# Reading a nanobody interface with acyl carrier protein, edit by edit

The target is acyl carrier protein from Betaproteobacteria.

Target sequence: MSSLPVIQKMLVEEFGLTPEQVQPDSQLDELGVDSLATVEFMFMLEDRFKLKMSGEPVPIKTVGDIAKEVDAAMEKQGISLTDN

Starting nanobody, numbered sequentially along the chain: QVQLVETGGGLVQPGGSLRLSCTASGFTFSNYAMRWVRQAPGKGLEWLSGISDNGDSTTYADSVKGRFTISRDNAKNTLYLQMNSLQPDDTAVYFCAALIYEKEDGYVMFIGDQYWGQGTQVTVSS

Structure prediction before any mutation:
Amino acid sequence: MSSLPVIQKMLVEEFGLTPEQVQPDSQLDELGVDSLATVEFMFMLEDRFKLKMSGEPVPIKTVGDIAKEVDAAMEKQGISLTDN
Amino acid sequence: QVQLVETGGGLVQPGGSLRLSCTASGFTFSNYAMRWVRQAPGKGLEWLSGISDNGDSTTYADSVKGRFTISRDNAKNTLYLQMNSLQPDDTAVYFCAALIYEKEDGYVMFIGDQYWGQGTQVTVSS
């Protein structure tokens, strides 16, 4: 299962955004989530899900980019939000 | 060798203020975004604040917004945290960290790594 719904909820809560603003194609910088805030959010996700993201550079621009990387990390580490 | 050294911790009464410093060496400080994190006794790490490499952008956790101010002086390779209106719940070891990421063509290149300091103790007690 995708992490996207959880990530969307966290963006709404952490940045005061609306659900309508946090669509998969939404660009983070256009939402006022700059590069620093983006990196801090990625670390927040690691803490929340007990994940360790890849040590290789991961390109992040949209809300969907975050979900894709979190899903990849969860699959690699055998973590599931819904079934397991 | 990379080194981050926090100073300025100590004992302070409730309602008091402290200014923490984090002095960097062994890397080009002005190229790195920085953050402050704390760990209260028996608890996990709590992110507090971040600041961009040139200081133009700052972020704060809700728990410290309005009381704590992050700043940096790139000429002195030093990061600061001004802490006002301190309460006993602010008692913790405070760490600075250097964030490793890049910006490229509108993308944030997240790497997921950090350089860490050894921490400085802040105790808020009567």
């Amino acid at each position: 299962m995708s992490s996207l719904p959880v990530i969307q909820k966290m963006l709404v809560e952490e940045f005061g955004l609306t659900p309508e603003q946090v669509q998969p194609d939404s660009q983070l910088d256009e939402l006022g989530v700059d590069s620093l805030a983006t990196v801090e959010f990625m670390f927040m996700l690691e803490d929340r899900f007990k994940l360790k993201m890849s040590g290789e550079p991961v390109p992040i621009k949209t809300v969907g980019d975050i979900a894709k990387e979190v899903d990849a990390a969860m699959e690699k580490q055998g973590i599931s939000l819904t079934d397991n | 060798q990379v080194q981050l050294v926090e100073t300025g911790g100590g004992l302070v009464q409730p309602g008091g203020s402290l200014r923490l410093s984090c002095t960097a060496s062994g890397f080009t400080f002005s190229n790195y975004a920085m953050r402050w994190v704390r760990q209260a006794p028996g608890k996990g790490l709590e992110w507090l604040s971040g600041i961009s490499d040139n200081g133009d952008s700052t972020t704060y956790a809700d728990s410290v917004k309005g009381r704590f101010t992050i700043s940096r002086d790139n000429a002195k390779n030093t990061l600061y945290l001004q802490m006002n209106s301190l309460q006993p719940d602010d008692t913790a070891v405070y760490f600075c960290a250097a964030l490793i990421y890049e910006k490229e063509d509108g993308y944030v290149m997240f790497i997921g790594d950090q350089y860490w300091g050894q921490g400085t103790q802040v105790t808020v007690s009567s």

The structures and binding effects described here may be plausible, but all are predictions rather than measurements.

## CDR3 and the target surface beneath it

Problem: What does D105→Y + G106→D do in the binder's CDR3 loop?

Solution: Predicted affinity holds steady, so the starting design remains the baseline. Binder D105 only grazes target K61, and Y105 is similarly remote from target D29. The new D106 packs against target K61 and forms a salt bridge with it, while binder M109 gains contact with target V58. These additions bring no net benefit, perhaps because water competes well for the charged groups.

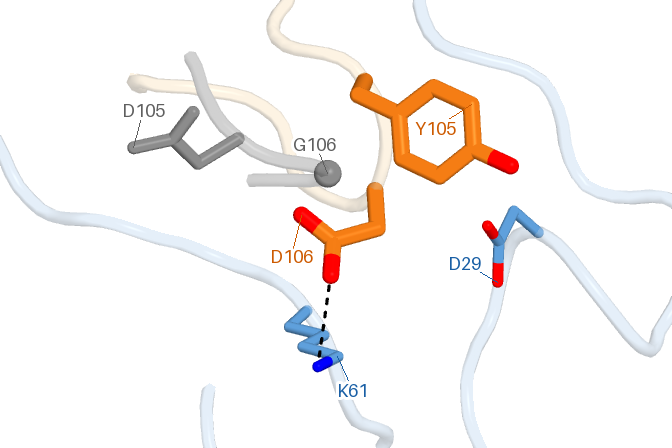
D105→Y + G106→D near target D29 and K61, with old side chains in gray, new ones in orange and target residues in blue. Here and below, any dashes link polar atoms that lie close in one sampled model; the discussion ignores those that don't recur across predictions.

Problem: How does the CDR3 pair Y101→S + F110→M fare?

Solution: The modelled interface deteriorates. In the baseline, binder Y101 rests on target S35 and V39, and binder F110 sits among target V39, M42, F43 and M53. The candidate has no reliable pose, so its new contacts are unknown. Removing two aromatic rings plausibly costs hydrophobic packing, though neither edit can be blamed alone.

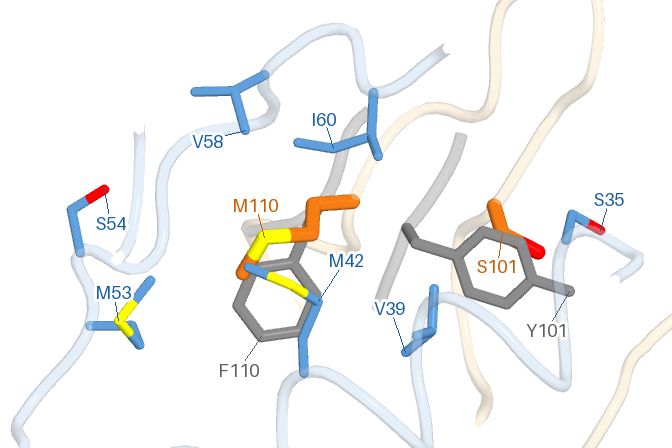
Y101→S + F110→M with target residues including S35, V39, M42 and M53.

Problem: What follows from G106→P + V108→A in the same loop?

Solution: Predicted affinity decreases, and the binder's placement becomes uncertain. Binder V108 ordinarily packs against target S35 and T38 and shares a backbone hydrogen bond with target I60, while binder G106 skims I60 and K61. Alanine offers less surface and proline restricts a flexible backbone, so either could unsettle the loop.

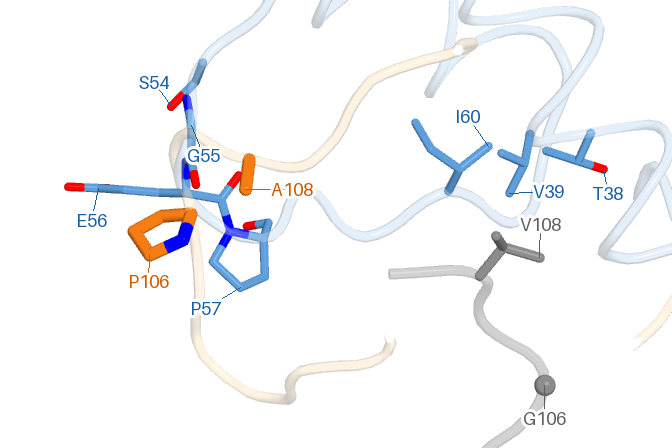
G106→P + V108→A laid onto the baseline pose, with target residues including T38, V39 and I60.

## CDR1 and the helix at target E40

Problem: What happens with R35→M alone, in CDR1?

Solution: This edit decreases predicted affinity. Binder R35 forms a salt bridge with target E40 and leans against target F43. Methionine keeps a long side chain but cannot pair with an acid. The missing charge is a reasonable explanation, although there is no dependable pose to check it against.

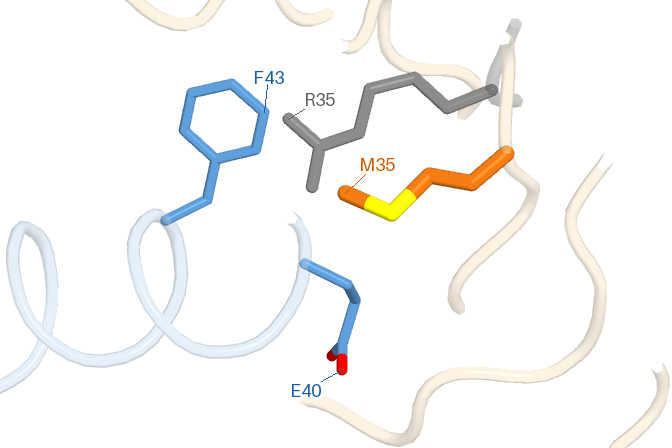
R35→M beside target E40 and F43.

## Where CDR2 and CDR3 meet the target's loops

Problem: How does D56→G + D113→R, spanning CDR2 and CDR3, compare with the baseline?

Solution: The modelled interface is about as good as before, and the edits are left behind. Binder position 56 has no consistent target contact in either form. Binder D113 brushes target F43, whereas R113 hydrogen-bonds to the backbone of target G55. Meanwhile binder R35 loses its packing against F43, so gain and loss may cancel.

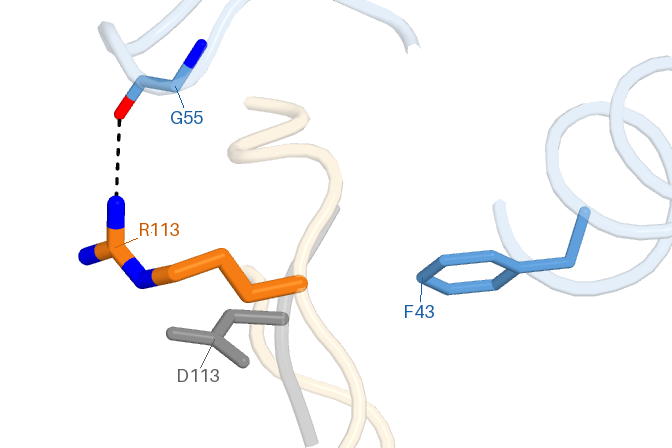
D113→R with target F43 and G55.

Problem: What is the effect of Y107→A in CDR3?

Solution: Predicted affinity is essentially unchanged, and the baseline keeps its tyrosine. Binder Y107 lies against target P59 and K61, while alanine retains only the K61 contact. The ring apparently contributes little, a reminder that a contact can be visible without being important.

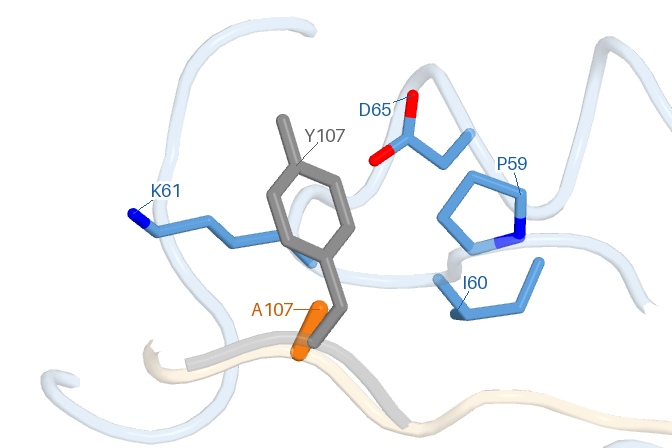
Y107→A with target P59, I60, K61 and D65.

Problem: Where does S52→E in CDR2 lead?

Solution: There is no clear shift in predicted affinity, so the baseline stands. Binder S52 hardly reaches target L36. Glutamate packs against it, and binder M109 picks up target V58, but the new negative charge lands near target D34. Repulsion may offset the added packing.

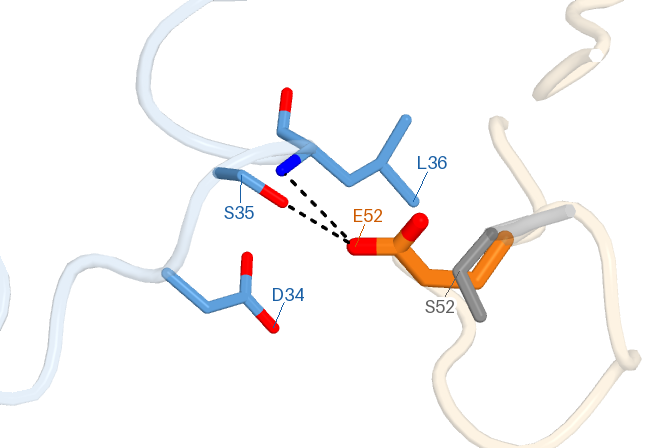
S52→E near target D34, S35 and L36.

## The helical face and its surroundings

Problem: What does Y101→K + Y107→D do in CDR3?

Solution: Predicted affinity decreases, with no trustworthy pose for the candidate. Charged residues replace the binder rings that cover target S35 and V39 (Y101) and target P59 and K61 (Y107). Since alanine is tolerated at 107, suspicion falls on lysine beside nonpolar V39, but aspartate could carry its own penalty.

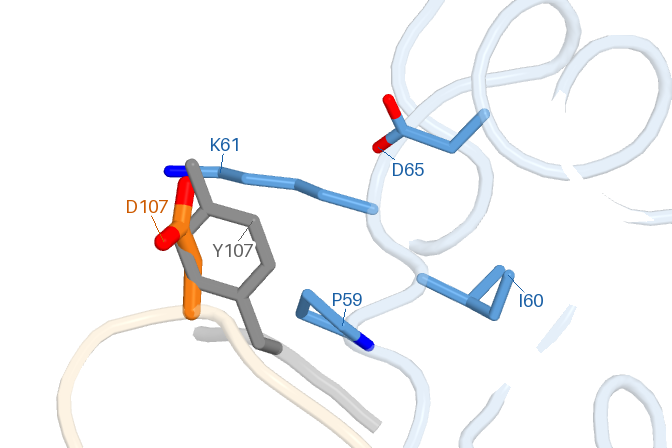
Y107→D laid onto the baseline pose, with target P59, I60, K61 and D65.

Problem: How does R35→K + G50→R, across CDR1 and CDR2, turn out?

Solution: The modelled interface deteriorates, and the complex cannot be placed with confidence. Lysine preserves the charge that binder R35 offers target E40, but has a shorter reach and different hydrogen-bonding geometry. Binder G50 sits just within range of target L36 and E40, where arginine might cause crowding. Either edit could be responsible.

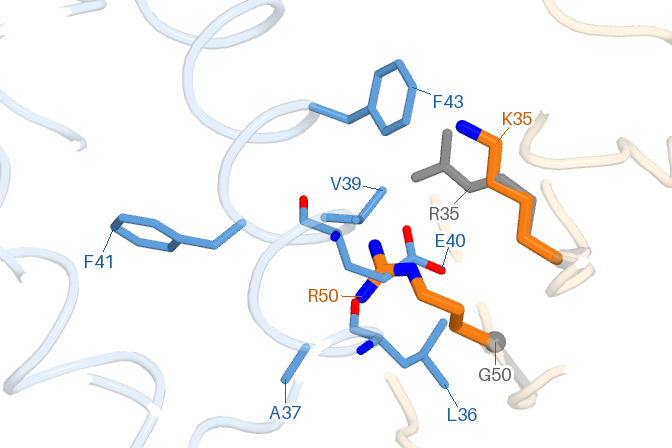
R35→K + G50→R laid onto the baseline pose, with target residues including L36, E40 and F43.

Problem: What about F110→L by itself, in CDR3?

Solution: A decrease in predicted affinity follows. Binder F110 contacts target V39, M42, F43 and M53, while its backbone hydrogen-bonds to that of target V58. The leucine candidate's geometry is unresolved, but this isolated edit suggests that being hydrophobic is not enough here. The patch seems to prefer a large, flat ring.

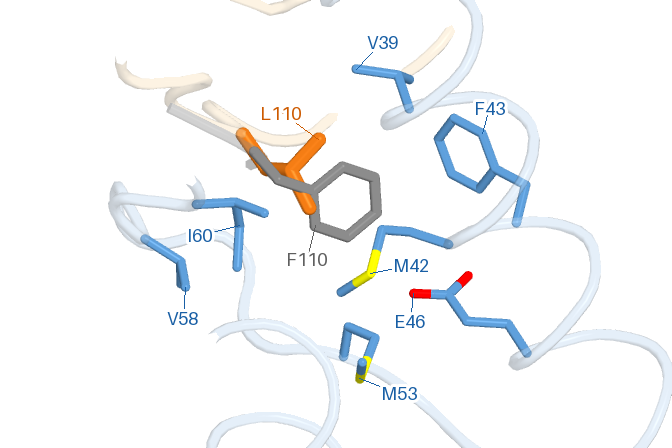
F110→L with target residues including V39, M42, F43 and M53.

Problem: What comes of R35→W + Y107→D, in CDR1 and CDR3?

Solution: Together they decrease predicted affinity and leave the pose in doubt. Bulky, neutral tryptophan cannot reproduce binder R35's salt bridge to target E40, and aspartate lacks the ring that binder Y107 lays on target P59 and K61. The result fits a preference for arginine at 35 without isolating it.

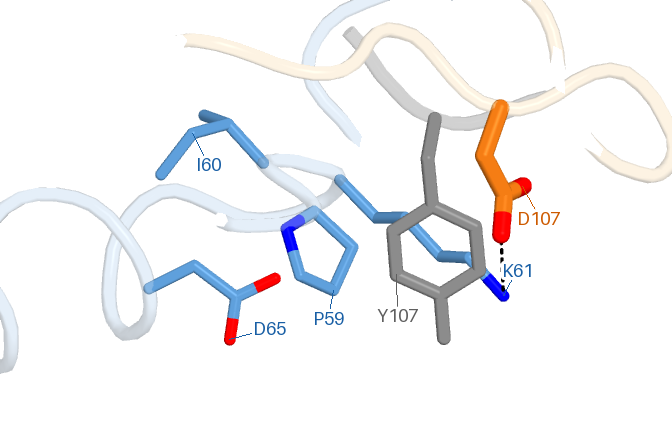
Y107→D alongside target P59, I60, K61 and D65.

Problem: How does another CDR1 and CDR3 pair, R35→H + I111→L, perform?

Solution: The modelled interface deteriorates, and no convincing pose emerges. Histidine is shorter than arginine and mostly neutral, probably making it a poorer partner for target E40. Binder I111 touches target P57, and leucine changes the branching at that spot. Its share of the outcome is unknown.

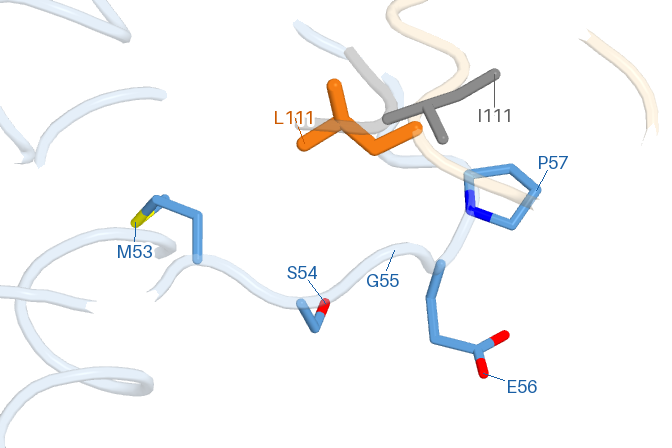
I111→L with the target stretch from M53 to P57.

## CDR3 along target G55 and P57

Problem: What does I111→T do on its own?

Solution: Predicted affinity increases, and this candidate becomes the baseline. Both binder residues pack against target P57, so the contacts do not explain the gain. Threonine keeps isoleucine's branching near the backbone while being smaller and more polar, which may suit a position beside a target loop.

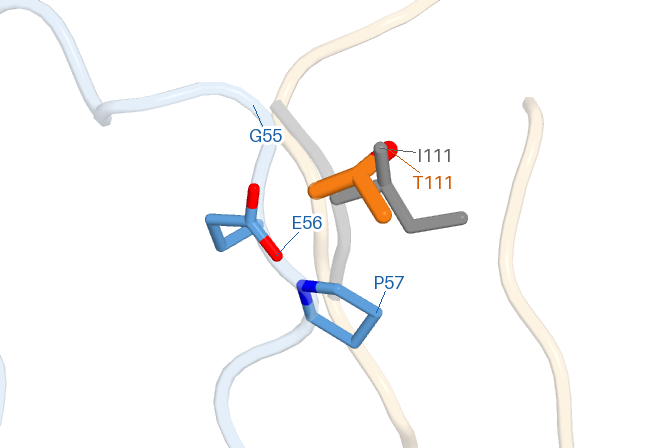
I111→T next to target G55, E56 and P57.

Problem: With T111 in place, what is the effect of E102→Y + D113→Q?

Solution: The modelled interface improves, and both edits are carried forward. Binder E102 has no lasting target contact, whereas Y102 lies against target P57. Binder Q113 packs against target G55, where D113 only skirts F43 and G55. Binder T111 also gains a backbone-to-backbone hydrogen bond with G55.

Aromatic rings often pack well against proline, and shedding two negative charges may help against an acidic target. The credit belongs to the pair.

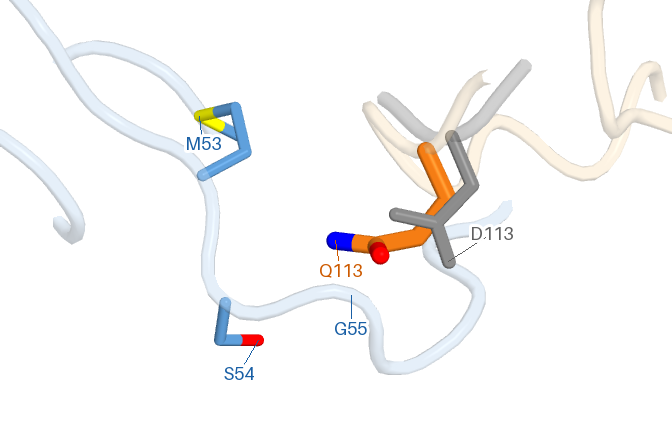
D113→Q with target M53, S54 and G55.

## CDR3 across target S35 to E46

Problem: How does Y101→F + F110→Y compare with this baseline?

Solution: Predicted affinity increases, and the pair joins the baseline. Binder F101 keeps the contacts with target S35 and V39, suggesting that the hydroxyl there is dispensable. Binder Y110 retains packing against target V39, M42, F43 and V58, along with the backbone bond to V58. It gives up target M53 but now touches target E46 and hydrogen-bonds to it. That bond is an attractive explanation, although neither edit is tested alone.

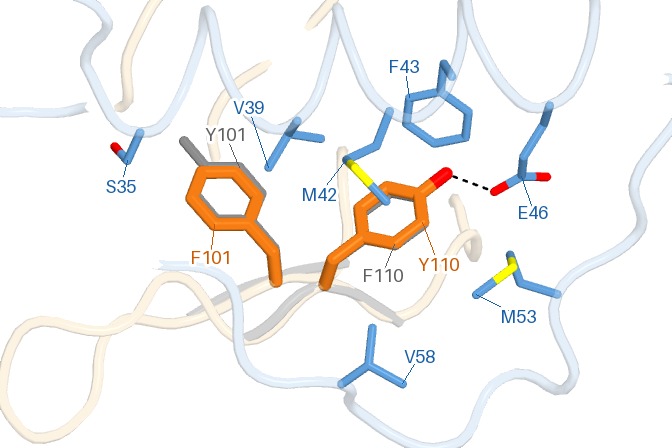
Y101→F + F110→Y with target residues including S35, V39, M42, F43 and E46.

Problem: What happens with D105→E + V108→G?

Solution: Predicted affinity decreases sharply, and the edits are dropped. Binder D105 has only a glancing contact with target K61, whereas binder V108 packs against target S35 and T38 and pairs its backbone with target I60. Glycine removes that side chain and loosens the backbone, making it the likelier cause. With two edits and no credible pose, this remains an inference.

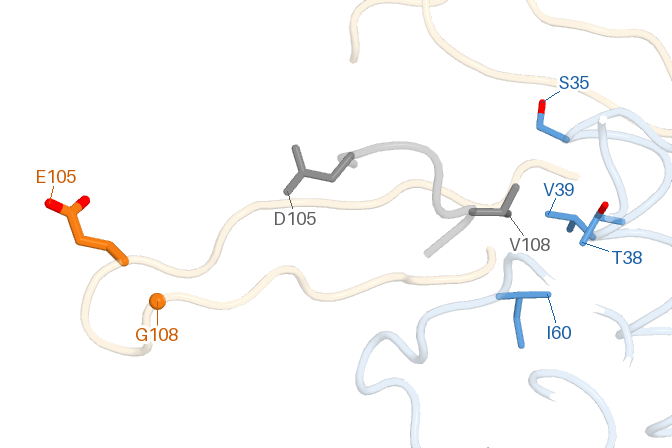
D105→E + V108→G laid onto the baseline pose, with target S35, T38, V39 and I60.

## The whole interface

The best design carries Y101→F + E102→Y + F110→Y + I111→T + D113→Q, all in CDR3. Its predicted affinity is far higher than that of the start, and its interface is modelled with confidence.

Final sequence: QVQLVETGGGLVQPGGSLRLSCTASGFTFSNYAMRWVRQAPGKGLEWLSGISDNGDSTTYADSVKGRFTISRDNAKNTLYLQMNSLQPDDTAVYFCAALIFYKEDGYVMYTGQQYWGQGTQVTVSS

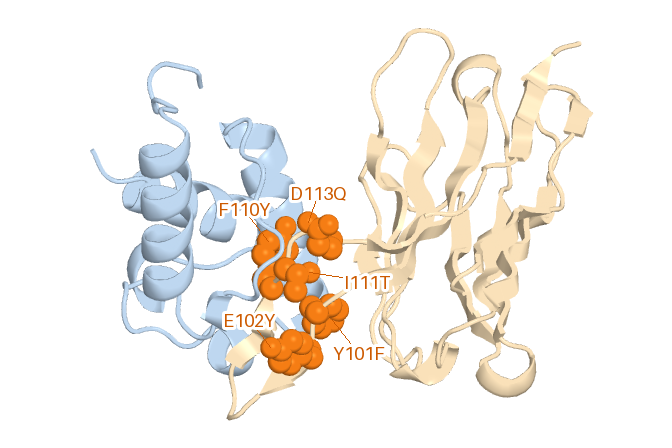
The final complex, with the target in pale blue, the binder in pale orange and side chains that differ from the start as orange spheres.

Against the target's helical face, the predictions favor aromatic rings at binder positions 101 and 110. The best combination places phenylalanine over target S35 and V39, and tyrosine across V39, M42 and F43 within reach of E46. They also favor keeping binder R35, since every candidate replacing it loses predicted affinity. Its salt bridge may not be the whole reason: in the final model R35 packs against target F43 without that bridge, while binder W47 contacts target E40 and binder T59 hydrogen-bonds to it.

Along the neighboring stretch, the favored binder pairs the backbones of V108, Y110 and T111 with target I60, V58 and G55, respectively. Small branched side chains suit 108 and 111, and a ring at 102 together with neutral glutamine at 113 is preferred over two acids. Binder positions 52, 56 and 105 to 107 tolerate some edits without predicted gain.

The predictions argue against replacing the rings at 101 and 110 with nonaromatic side chains, shrinking V108 or exchanging R35. The evidence is most direct at 35 and 110, where single edits isolate the effect.